A binder for the ribosomal silencing factor RsfS of Anaplasma marginale had to cover greasy and aromatic side chains spread over strands and helices, while accommodating the charged groups around them. Burying the former releases water, but burying the latter without a partner is costly. All structures and binding outcomes described here were computed predictions, not measurements.

Target sequence: MFGGFSVPGYTELKDSVVAVLDEHSASDIVVLDVAGRCQLTEHMIIASGNSSTHVKSLVEHIKKKVSKSGKVLVEGLRDGNWVVISMEGVIVHIFRPEVRSYYRLEELWSHSSRESAQCAGA

Starting design, a 91-residue minibinder: MSESIERRIERLRRREKREKLLFLHLALLGLYAIEEKNPSAAARVREFRKDLKKMYRSNSSEESFERFLKSLERFSDEELEVLLDYLEGPQ

Folding the sequences together gives this model.
Amino acid sequence: MFGGFSVPGYTELKDSVVAVLDEHSASDIVVLDVAGRCQLTEHMIIASGNSSTHVKSLVEHIKKKVSKSGKVLVEGLRDGNWVVISMEGVIVHIFRPEVRSYYRLEELWSHSSRESAQCAGA
Amino acid sequence: MSESIERRIERLRRREKREKLLFLHLALLGLYAIEEKNPSAAARVREFRKDLKKMYRSNSSEESFERFLKSLERFSDEELEVLLDYLEGPQ
């Protein structure tokens, strides 16, 4: 299962990560197609784990799922409050719910898109 | 007030070195907050975002943080406090 990801398959990689999150009971899974609005990645996935232990578990399952797809960088794992997983074409954010509510990260990309559309209309 | 901002920035150097991607996202959130409070800052925020992307792609972390410091010159002390609050994280 974990071998053989093709480089053009960022959508398949994103779908695989969503499936892992769903299978392991992550909540409030949001997928943003940010190509053209964000130069960091093409897909951004945001989800919640109900405890620091659950967040860390979700990260491990994702790492195992994508281990053959290329470089994987993980930051924030020690605390388990907000973990970022970066891979080619996909960035995953896994939060504790209270931390997610504080930062409201998905609004960053929604407002940037709205502001760009408004400026284009002017 | 300027000495307080300077000390806060120095502590952030260690955090950026340790957690570059998280630091980048916190900076983007802080810039969004600056623009919400002061819409006239929109052009300066846009230029800062360009600087952040260049910094993130840089091979040198020391050069990257120094570019970040130079980019802070775009903002007033009031705007910098907003940004620093985000970069330091919640209570």

At the outset, the binder's second helix lay across target Trp82, Val84, Tyr103 and Leu108, and the backbone of binder residues 20 to 22 hydrogen-bonded to target Glu75. Each round altered the working design, the best so far, and was compared with it.

The first round tried L29T, which ranked lower. In the second helix, binder Leu29 had packed against target Trp82, Tyr103, Leu105 and Leu108. Threonine kept only Leu105, and the pose shifted. A shorter, partly polar side chain probably filled this hydrophobic patch poorly, and leucine stayed.

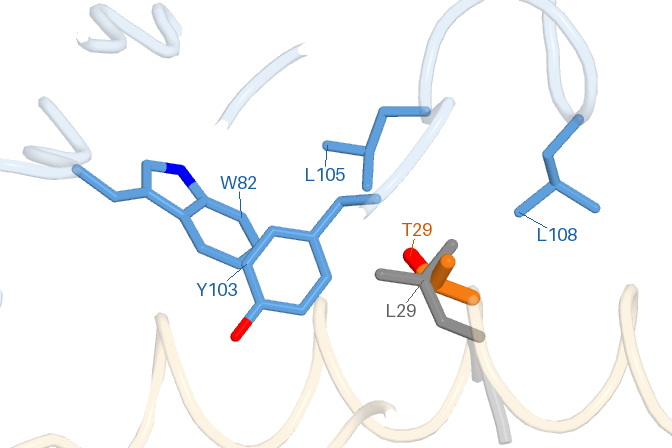
L29T beside target Trp82, Tyr103, Leu105 and Leu108, with the old side chain in gray, the new in orange and target residues in blue. Each close-up shows one of several predicted models, with close polar atoms joined by dashes; the text goes by what most predictions agree on, which may be fewer bonds.

Y86H, in the binder's fifth helix, left the ranking about level and was not kept. The tyrosine had rested on target Tyr103, which histidine only grazed. That ring contact seemed to matter little, although a new hydrogen bond from binder Arg49 to the backbone of target Gln118 may have compensated.

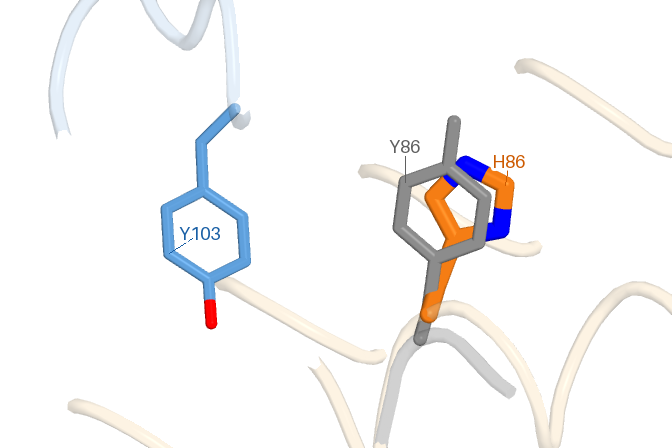
Y86H with target Tyr103.

The predicted effect of L29I was positive, and it entered the working design. Isoleucine held target Trp82, Tyr103 and Leu105 but gave up Leu108, so added contacts did not explain the gain. It branches near the backbone as threonine does, yet is larger and wholly nonpolar, which suggested that hydrophobic bulk of a suitable shape mattered here.

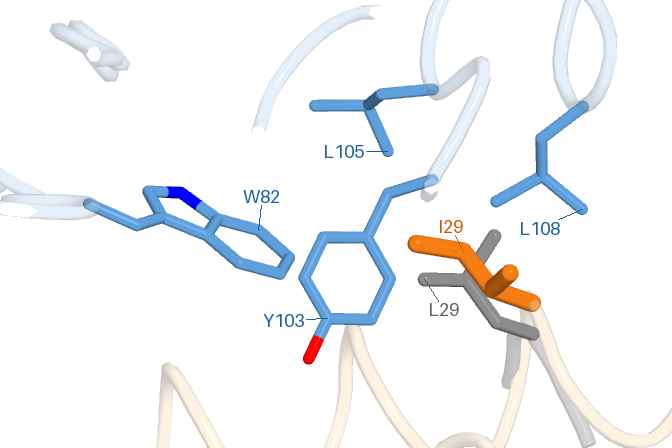
L29I among target Trp82, Tyr103, Leu105 and Leu108.

Round four tested K20Y, which was predicted to be damaging and was dropped. Near the start of the second helix, both lysine and tyrosine bonded to target Glu75 through their backbone. The contacts left the decline unexplained, though losing a positive charge near a glutamate may have contributed.

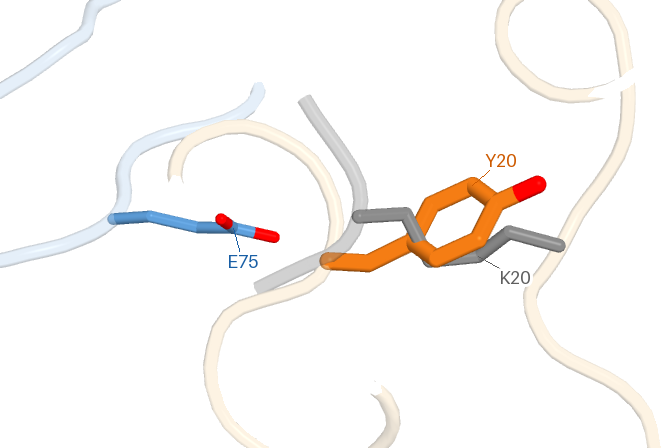
K20Y next to target Glu75.

R18L, in the binder's first helix, ranked far lower and was discarded. Arginine had only brushed target Glu75, and leucine made no stable contact. The pose moved, and binder Leu22 came off target Val84. So slight a direct contact hardly accounted for the drop, which may instead have reflected a change in charge or local conformation.

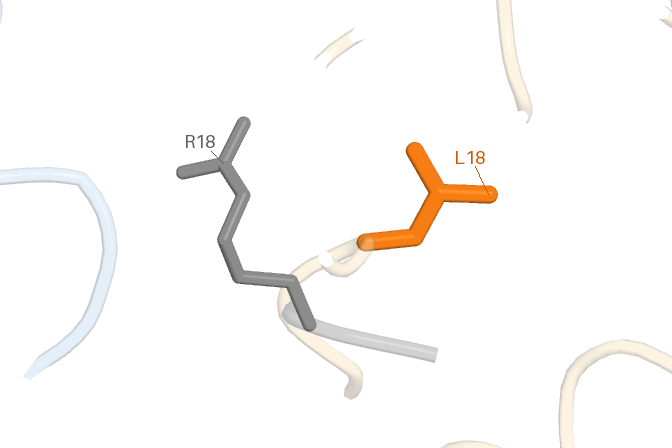
R18L, with no target residue near enough to be drawn.

The combination E19H/H25M/E36Y was expected to hurt and was set aside. Loop position 19 stayed in faint contact with target Glu75 and Gly76. In the second helix, methionine preserved the packing of His25 on target Trp82 and His93 but lost its hydrogen bond to His93. Binder Glu36 had formed a salt bridge with target Arg104 while lying near the like-charged Glu107, whereas tyrosine found no lasting partner. Either lost polar interaction could have contributed.

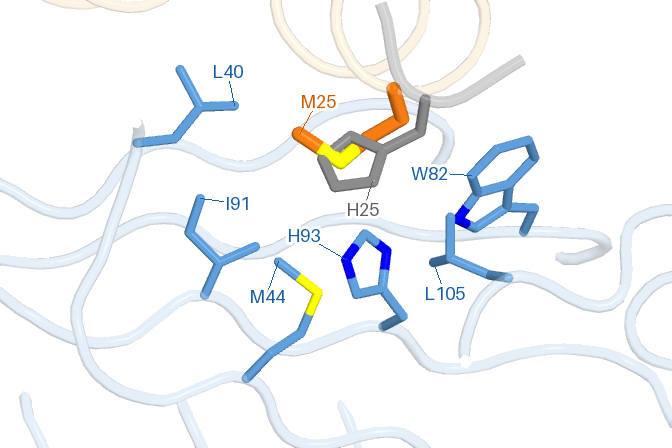
H25M with target residues including Trp82, His93 and Leu105.

In round seven, L22Y/L24F/K53I proved inferior by the score and was not adopted. Tyrosine at 22 kept the backbone bond to target Glu75 and the packing on Trp82, but lost Val84. Phenylalanine at 24 met target Leu40 as leucine had. In the third helix, isoleucine at 53 packed on target Cys119 and Ala120, where lysine had just skimmed Cys119. The ring at 22 may have fitted the strand surface poorly, but no substitution was tested alone.

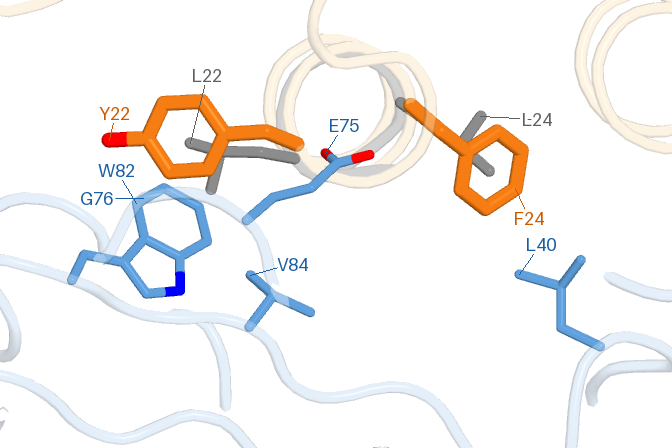
L22Y/L24F with target Leu40, Glu75, Gly76, Trp82 and Val84.

A33R was predicted to be advantageous and was carried forward. The alanine, farther along the second helix, had made no steady contact. Arginine reached a salt bridge with target Glu107, hydrogen-bonded to the backbone of Tyr103 and packed on Arg104. These gains apparently outweighed the repulsion between the two arginines. Binder Lys53 also picked up a bond to the backbone of target Gly121.

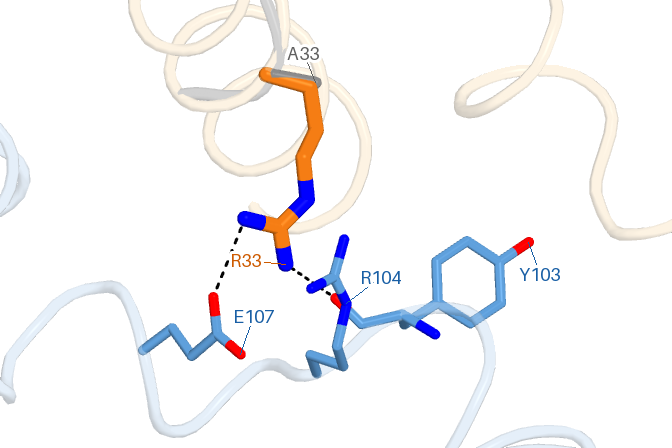
A33R with target Tyr103, Arg104 and Glu107.

Next came K53V, predicted to be tolerated without benefit, so lysine remained. Valine lost the Gly121 bond and made only glancing contact with target Gln39 and Cys119, while binder Arg57 bonded to the backbone of Gln39. The link to the end of the target chain appeared replaceable.

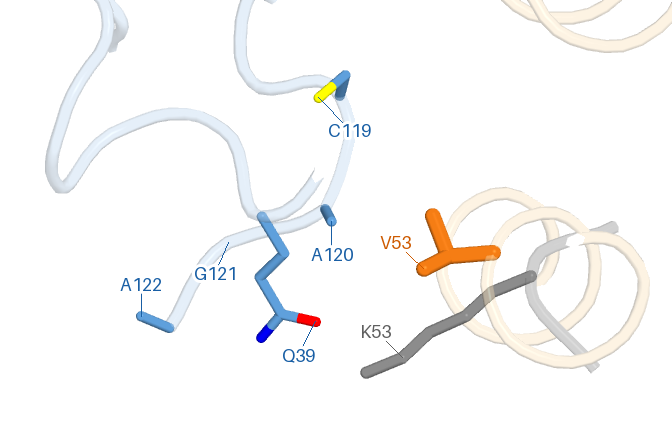
K53V near target Gln39 and residues Cys119 to Ala122.

With L28D, the design ranked lower, and the substitution was not retained. Aspartate packed on target Leu108, which leucine had scarcely reached from the second helix. However, binder Leu24 left target Leu40, and the bonds from binder His25 to target His93 and from Lys53 to Gly121 disappeared. In these surroundings, the carboxylate probably lacked partners to repay its loss of water.

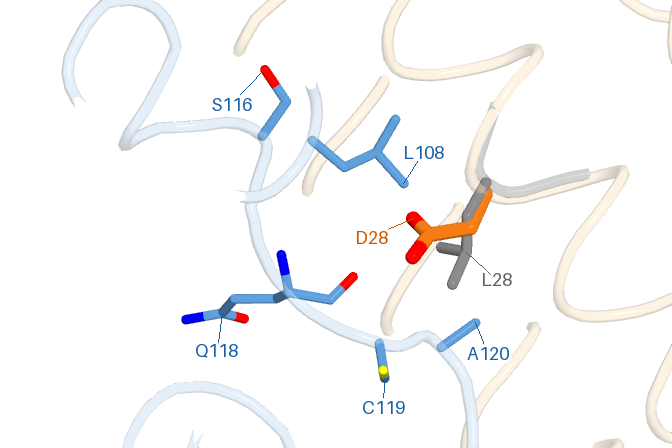
L28D with target Leu108, Ser116, Gln118, Cys119 and Ala120.

For R33L/R46L/P90V, the predicted effect was strongly negative, and the working design stood. Leucine at 33 lost all of the arginine's contacts, and position 46 in the third helix had no steady contact either way. In the final loop, proline had packed on target Tyr102 and Tyr103; valine exchanged Tyr102 for Trp82 and added a backbone bond to Tyr103. The pose shifted. Removing Arg33 was a plausible cause given round eight, though its share could not be separated.

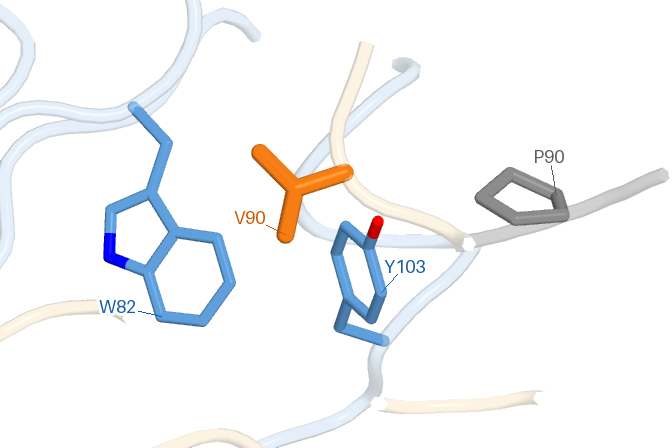
P90V with target Trp82 and Tyr103, the old binder laid onto the new pose.

Round twelve introduced Y32L, which ranked about the same and was not kept. From the second helix, leucine still packed on target Glu107 and Leu108, losing only Arg114, while binder Leu28 settled onto Leu108. An aliphatic side chain seemed to serve about as well as the ring.

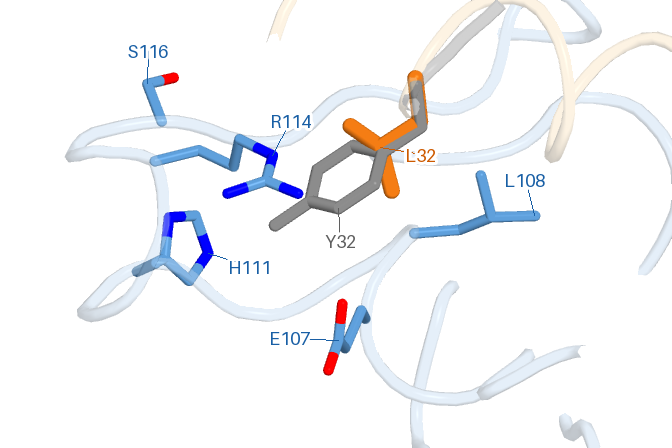
Y32L with target Glu107, Leu108, His111, Arg114 and Ser116.

L21K was expected to hurt badly and was rejected. The backbone bond to target Glu75 survived, but the side chain moved from packing on Val84 to lying against Glu75. Hydrophobic cover of the strand was apparently worth much more than placing a positive charge beside the glutamate.

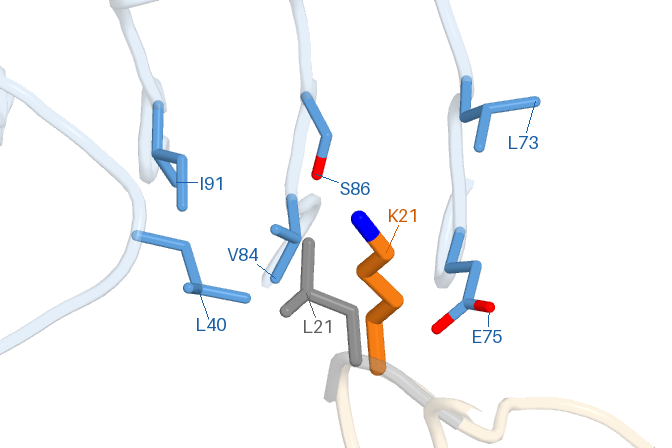
L21K with target residues including Leu73, Glu75, Val84 and Ile91.

H25T/L26A/L28D, all in the second helix, ranked higher and became the working design. Threonine kept target Trp82 and traded His93 for a hydrogen bond to Gln118. Alanine also kept Trp82 but released Tyr103. Aspartate now packed on target Leu108, Ser116 and Ala117 and bonded to the backbone of Ala117 and Gln118. Since L28D alone had ranked lower, its smaller neighbours may have let the target's C-terminal loop approach and satisfy the carboxylate. The result belonged to the three substitutions together.

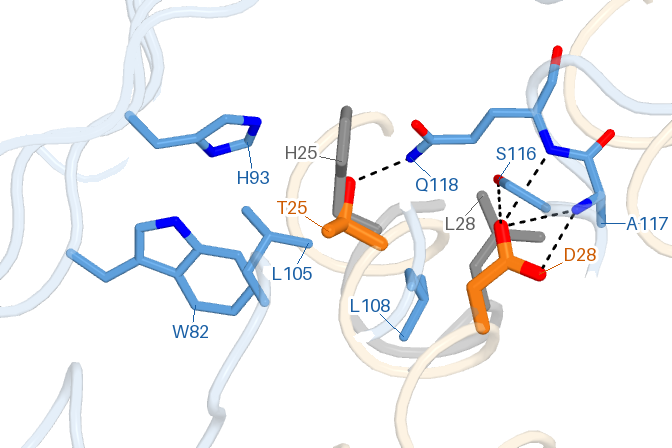
H25T/L28D with target residues including Trp82, Leu108, Ser116, Ala117 and Gln118.

The predicted effect of Y86I was neutral, and tyrosine stayed. Isoleucine retained packing on target Tyr102 and Tyr103 but lost a backbone bond to Tyr103. Binder Arg33 swapped its Glu107 salt bridge for a bond to the backbone of Tyr102, and binder Glu36 paired with target Arg104. As with histidine earlier, position 86 looked permissive.

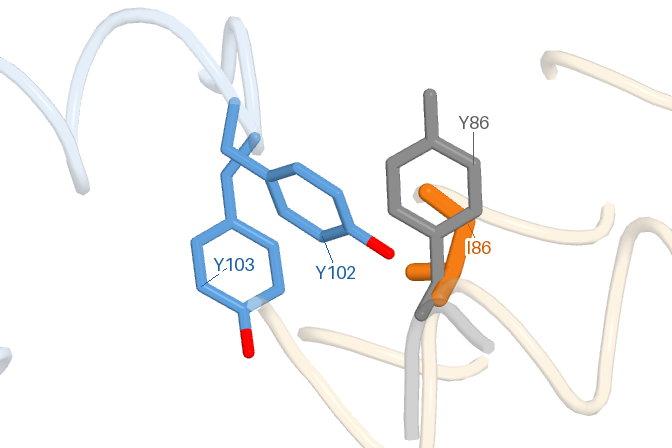
Y86I with target Tyr102 and Tyr103.

E19S made no appreciable difference to the ranking and was left out. Both side chains packed on target Glu75 from the binder's loop, so relieving the pairing of two acids apparently offered little.

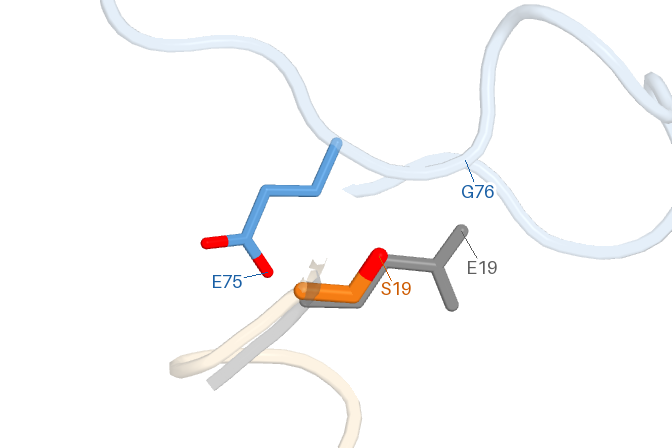
E19S beside target Glu75 and Gly76.

The best design overall came from round fourteen and carried H25T/L26A/L28D/L29I/A33R. It ranked far higher than the start, with a confidently predicted interface.

Final design: MSESIERRIERLRRREKREKLLFLTAADIGLYRIEEKNPSAAARVREFRKDLKKMYRSNSSEESFERFLKSLERFSDEELEVLLDYLEGPQ

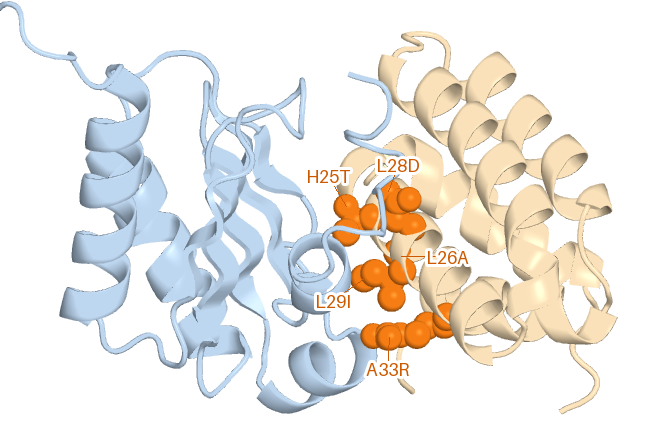
The final complex, with the target in pale blue, the binder in pale orange and side chains that differ from the start as orange spheres.

For this target, the predictions favored a hydrophobic core with polar anchors at its edges. Binder Leu21 and Leu22 covered target Val84, with Leu22 also on Trp82, while the backbone of residues 20 to 22 held Glu75. Isoleucine was preferred at 29, against target Tyr103, Leu105 and Leu108, and arginine at 33, within reach of Glu107 and the Tyr103 backbone. Aspartate at 28 engaged the target's C-terminal loop and was favored only alongside the small Thr25 and Ala26. Binder positions 19, 32, 53 and 86 accepted the single substitutions tried. The predictions argued against lysine at 21, threonine at 29, an unpartnered aspartate at 28, and exchanging Arg18 for leucine or Lys20 for tyrosine.